Interviewer: What is the target, and where does the binder sit?

Designer: It is a segment of human spectrin beta chain, non-erythrocytic 5 (SPTBN5). The binder, a nanobody, lies across beta strands and neighbouring loops that mix hydrophobic and polar residues. Every structure here is predicted, and every binding outcome is inferred from those structures rather than measured.

Interviewer: The target sequence is: TPTMEGSLEFKQHLLPGGRQPSSSSWDSCRGNLQGSSLSLFLDERMAAEKVASIALLDLTGARCERLRGRHGRKHTFSLRLTSGAEILFAAPSEEQAESWWRALGSTAA

The starting nanobody is: EVQVVESGGGLVQPGGSLRLSCAASGFTFSSGSYAMGWYRQAPGNQHERVAIITSGGSTNYPDSVKGRFTISRDNAKNTGYLQMNSLKSEDTAVYYCAARVDYTFSAIWDYWGQGTQVTVSS

Modelled complex:
Amino acid sequence: TPTMEGSLEFKQHLLPGGRQPSSSSWDSCRGNLQGSSLSLFLDERMAAEKVASIALLDLTGARCERLRGRHGRKHTFSLRLTSGAEILFAAPSEEQAESWWRALGSTAA
Amino acid sequence: EVQVVESGGGLVQPGGSLRLSCAASGFTFSSGSYAMGWYRQAPGNQHERVAIITSGGSTNYPDSVKGRFTISRDNAKNTGYLQMNSLKSEDTAVYYCAARVDYTFSAIWDYWGQGTQVTVSS
Repeated sequence: TPTMEGSLEFKQHLLPGGRQPSSSSWDSCRGNLQGSSLSLFLDERMAAEKVASIALLDLTGARCERLRGRHGRKHTFSLRLTSGAEILFAAPSEEQAESWWRALGSTAA
Repeated sequence: EVQVVESGGGLVQPGGSLRLSCAASGFTFSSGSYAMGWYRQAPGNQHERVAIITSGGSTNYPDSVKGRFTISRDNAKNTGYLQMNSLKSEDTAVYYCAARVDYTFSAIWDYWGQGTQVTVSS
């Protein structure tokens, strides 16, 4: 099965129910896409040592969209979950953002 | 209904210590499905992750605070803590607590507090 992983920055833009968070910032992670699940680990050590992920996101029913570099980053895409939460991601390059977008879009569909 | 509320901020001299609290209401920290984090923002700076603790007890700190700050929780009191030692002027910021109360694929963080001010100054 296809696996995609790599460095990402992420920002929680909306909470479940579409609520605004009190604080929102870009943070770094290692993303790992397996099947319909996207795991986010805070660093390579946590990913490599099988330490619990900071998030395990179910992509079923989610929407993934490319963005035009909003919120202070250039190579961005968004992931809208059925909960109403929205997480923004930034990849290190446009090529990587496109790859993530395609992989997430085909998984979410 | 569900909220987390920070307390324990204040003015402290460099080299001093503070303990911040994050009191949860409307849910109970459980052994299986939550995480808690502390973030901070100084004027003119982006928000910065300060500490995270997962339900399994794993912790993560950026290098700027590693060895000085310790995140912990007391499930009996439904409260998380950030022990901040050897404080520096650079630690001056509003500190925010964040919680994930259900590890069910719904978000990274579910709830955020309103913040507590920490000022490190002579």

Numbering runs sequentially along each chain, with no antibody scheme. With this design as the baseline, what does Asn60Tyr/Ala107Asn do?

Designer: The mutant is predicted to bind more weakly, so the baseline stays. In the binder's CDR2 loop, Asn60 touches target Leu42 and hydrogen-bonds to target Asp43, while Ala107 in CDR3 rests against target Pro16. The mutant cannot be placed reliably. Larger side chains may disturb these contacts, but neither substitution can be blamed alone.

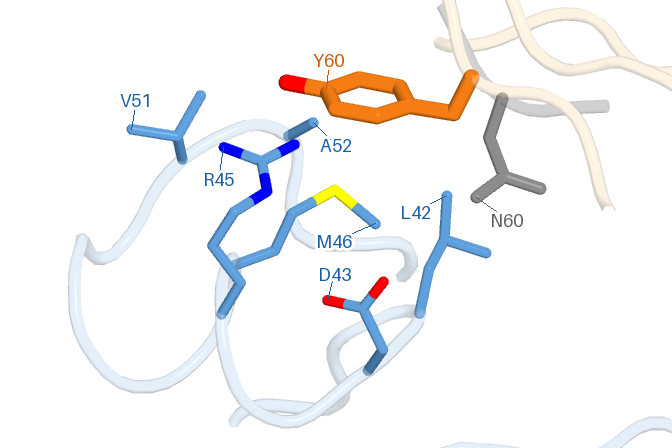
Asn60Tyr near target Leu42 and Asp43, with the old side chain gray, the new one orange and target residues blue. In every panel, a dashed line is a polar contact in that particular model; the text goes by what most predictions agree on, which may be fewer bonds.

Interviewer: What about Ser58Tyr/Ser106His?

Designer: That gives a large predicted gain and becomes the baseline. In CDR2, Ser58 only grazes target Val51, whereas Tyr58 lies against target Met46 and Ala52. In CDR3, His106 keeps serine's backbone hydrogen bond to target Ser83 and adds packing against target Asp58 and Ser83. Both rings plausibly cover surface that serine cannot reach, though their contributions are not separated.

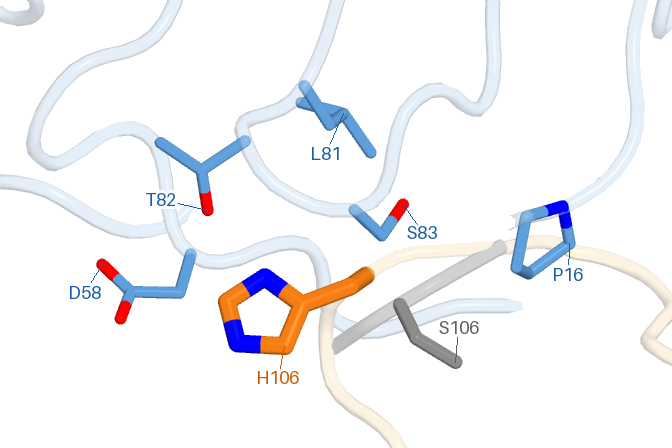
Ser106His with target Pro16, Asp58 and Ser83.

Interviewer: How does Ile52Phe/Arg100Met fare?

Designer: It is predicted to bind far more weakly and is dropped. Ile52 in CDR2 contacts target Leu42 and Ile54, and Arg100 in CDR3 hydrogen-bonds to the backbone of that same Ile54. Methionine's side chain cannot donate that bond, and phenylalanine may be too bulky. Both explanations are inferences, since the mutant has no dependable placement.

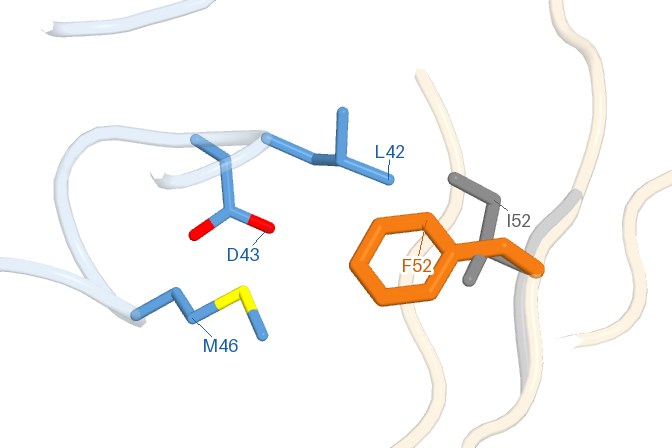
Ile52Phe near target Leu42, Asp43 and Met46, with the old binder laid onto the new pose.

Interviewer: And Phe29Leu/Thr54Val?

Designer: A slight predicted gain, so both carry forward. Position 29 in CDR1 has no lasting target contact with either residue. In CDR2, Thr54 touches target Ala52, and Val54 also reaches target Ile54. Exchanging a hydroxyl for a methyl probably suits this hydrophobic patch, although the pair does not isolate that effect.

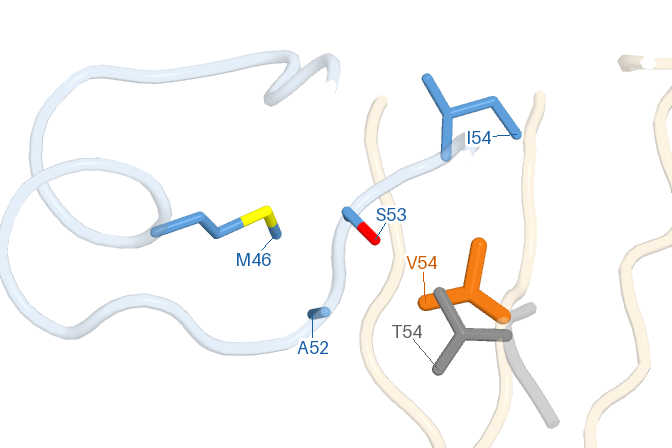
Thr54Val beside target Ala52, Ser53 and Ile54.

Interviewer: What happens with Ala99Thr?

Designer: Predicted binding is essentially unchanged, and the baseline stands. Neither residue at this CDR3 position steadily touches the target. Elsewhere, binder Tyr58 trades target Met46 for Arg45 and Glu49, and binder Asn60 loses its contact with target Leu42, with no evident net benefit.

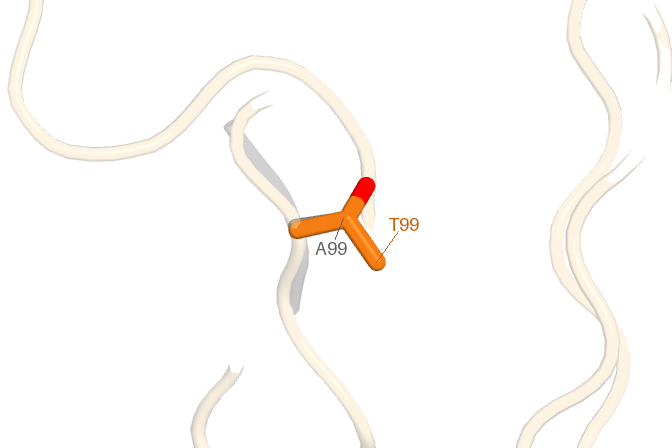
Ala99Thr, with no target residue close enough to draw.

Interviewer: What does Phe105Tyr do?

Designer: It comes out level in the prediction and is not kept. Either residue at this CDR3 position lies against target Leu56 and forms a backbone-to-backbone hydrogen bond with target Asp58. Tyrosine loses the packing against that aspartate, and its hydroxyl gains no hydrogen bond to the target.

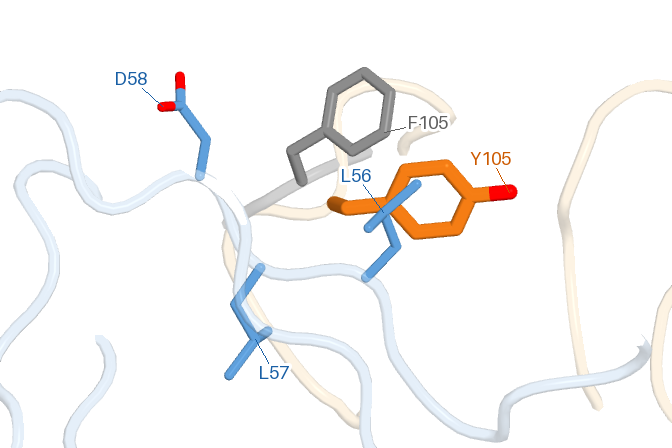
Phe105Tyr alongside target Leu56, Leu57 and Asp58.

Interviewer: And Gly32Ser?

Designer: Predicted binding hardly moves, so glycine stays. This CDR1 position makes no persistent target contact before or after, which may be why the added side chain matters little.

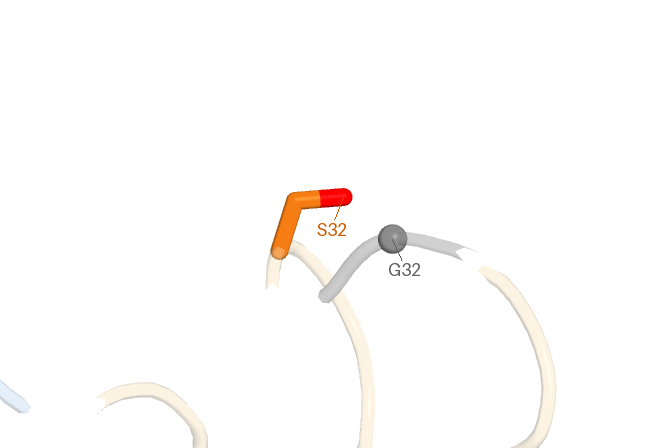
Gly32Ser, with no target residue within drawing distance.

Interviewer: How about Ala107Leu/Trp109Leu?

Designer: The predicted loss is large, and the baseline holds. In CDR3, Ala107 meets target Pro16, while Trp109 touches target Ile54 and makes a backbone hydrogen bond to target Gln12. In the mutant the binder shifts: Leu107 meets target Leu81, Ala85 and Ile87, and Leu109 moves to target Pro16. Framework His47 also loses its hydrogen bond to target Ser23. The new hydrophobic contacts apparently cannot make up for the disrupted arrangement.

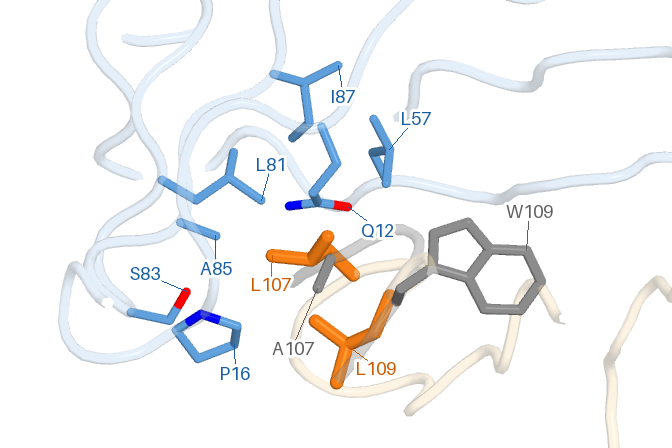
Ala107Leu/Trp109Leu among target Gln12, Pro16, Leu81, Ala85 and Ile87.

Interviewer: What comes of Ala35Ser/Phe105Tyr?

Designer: This mutant is predicted to bind slightly more tightly and becomes the baseline. Ala35 in CDR1 brushes target Ile54, while Ser35 has no stable contact. Tyr105 retains target Leu56 and the backbone bond to target Asp58. Elsewhere, binder His47 gains a backbone hydrogen bond to target Ser25, and binder Ile108 reaches target Ala55. Since Phe105Tyr alone is neutral, Ser35 or the combination may help indirectly.

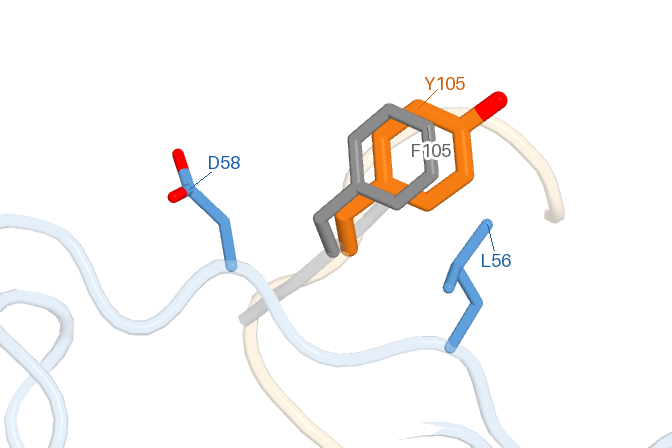
Phe105Tyr next to target Leu56 and Asp58.

Interviewer: What about Trp109Arg?

Designer: It is predicted to bind much more weakly, so tryptophan stays. The backbone hydrogen bond to target Gln12 disappears, and Arg109 only skims target Gln12 and Pro16. The binder shifts again, and its His47 loses the bonds to target Ser23 and Ser25. Both mutants lacking Trp109 move, suggesting that its broad, rigid ring helps hold CDR3 in position.

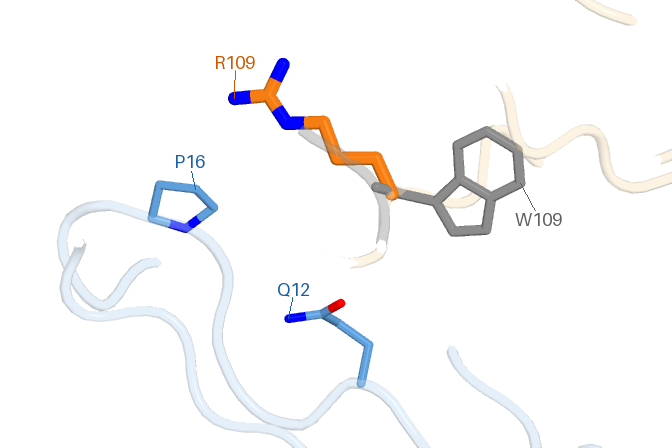
Trp109Arg with target Gln12 and Pro16.

Interviewer: And Ser31Thr/Tyr105Phe?

Designer: No appreciable change is predicted, and neither is adopted. Position 31 in CDR1 remains without a steady partner. Phe105 keeps tyrosine's contact with target Leu56 and backbone bond to target Asp58, so the two rings again look interchangeable.

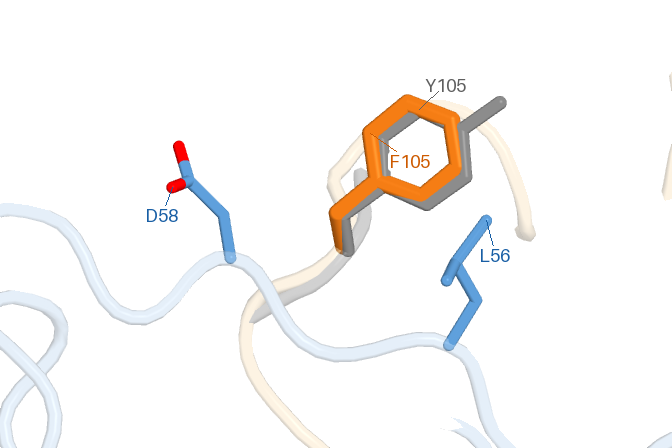
Tyr105Phe beside target Leu56 and Asp58.

Interviewer: How does Ile52Val/His106Arg compare?

Designer: It is a predicted tie, leaving the baseline in place. Ile52 sits against target Ile54, which the shorter valine scarcely reaches. Arg106 preserves histidine's contacts with target Ser83 and adds target Pro16, but brings its positive charge near target Arg19. Small gains and losses may cancel.

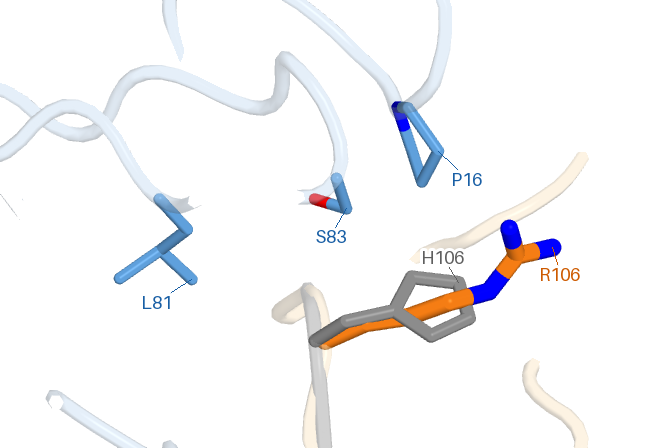
His106Arg near target Pro16, Leu81 and Ser83.

Interviewer: What of Ser33Gly/Ile52Thr/His106Arg?

Designer: Modelled binding stays about the same, so none carries forward. Position 33 in CDR1 has no regular target contact either way. Thr52, branched like isoleucine, still touches target Ile54. Arg106 again adds target Pro16, while binder Ile108 loses target Ile54 and binder His47 loses its bond to target Ser25.

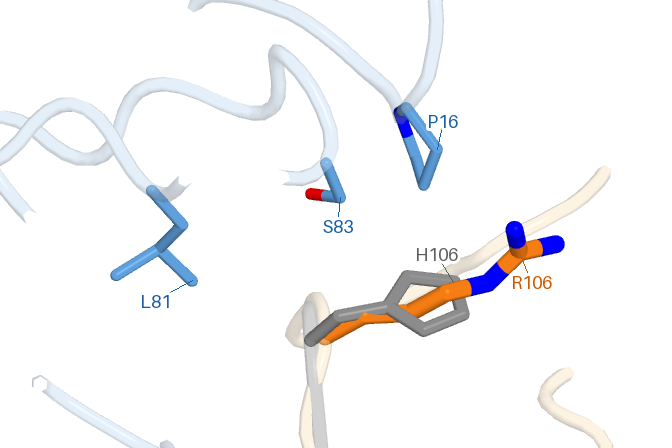
His106Arg with target Pro16, Leu81 and Ser83 around it.

Interviewer: And Ser31Thr/Ala99Thr/His106Arg?

Designer: There is a slight predicted gain, and all three are kept. Neither threonine engages the target consistently, just like the residues they replace. Arg106 holds target Ser83 and adds target Pro16, and binder Tyr105 picks up target Leu57. Retaining Ile52 might let the arginine help, but each substitution also appears in a neutral mutant, and the contacts do not settle the cause.

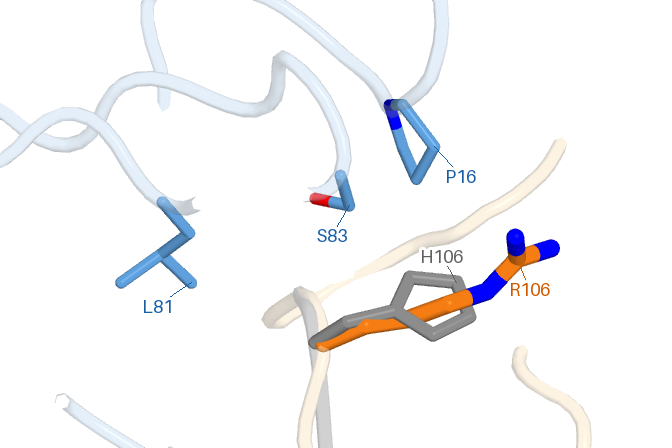
His106Arg alongside target Pro16, Leu81 and Ser83.

Interviewer: Which design is best overall?

Designer: That mutant, which is predicted to bind far more tightly than the start. Relative to the starting nanobody, it carries Phe29Leu/Ser31Thr/Ala35Ser/Thr54Val/Ser58Tyr/Ala99Thr/Phe105Tyr/Ser106Arg, and its interface is modelled with confidence.

Its sequence is: EVQVVESGGGLVQPGGSLRLSCAASGFTLSTGSYSMGWYRQAPGNQHERVAIIVSGGYTNYPDSVKGRFTISRDNAKNTGYLQMNSLKSEDTAVYYCATRVDYTYRAIWDYWGQGTQVTVSS

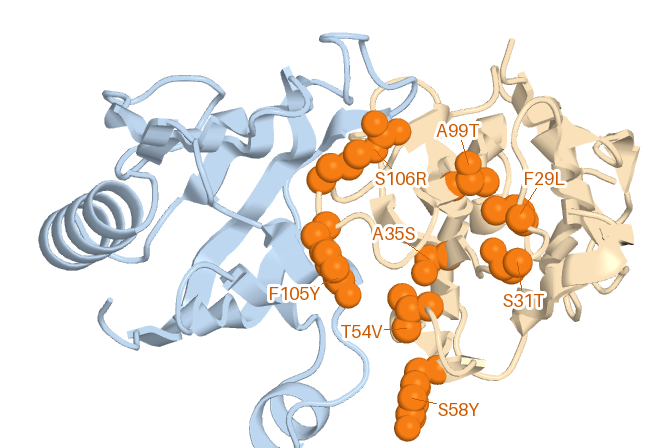
The whole final complex, with the target pale blue, the binder pale orange and side chains that differ from the start as orange spheres.

Interviewer: So what does this target want from a binder?

Designer: The predictions favor a CDR3 that combines backbone hydrogen bonds with hydrophobic packing. Binder Ile108 nestles among target Phe10, Leu40, Ile54 and Ile87, and positions 105, 106, 108, 109 and 110 make backbone bonds with target Asp58, Ser83, Gln12 and Arg19. The favored side chains are phenylalanine or tyrosine at 105, histidine or arginine at 106, and tryptophan at 109.

In CDR2, they favor tyrosine at 58 and valine at 54 against target Ala52, with a modest, branched residue at 52. The framework contributes too, though no mutant alters it: His47 bonds to target Ser23 and Ser25, Arg49 forms a salt bridge with target Asp27, and Trp112 covers target Leu15 and Pro21.

The clearest thing to avoid is replacing Trp109. The predictions also lean against enlarging Ala107, placing aromatic rings at binder positions 52 or 60, and removing Arg100, although those warnings all come from paired substitutions.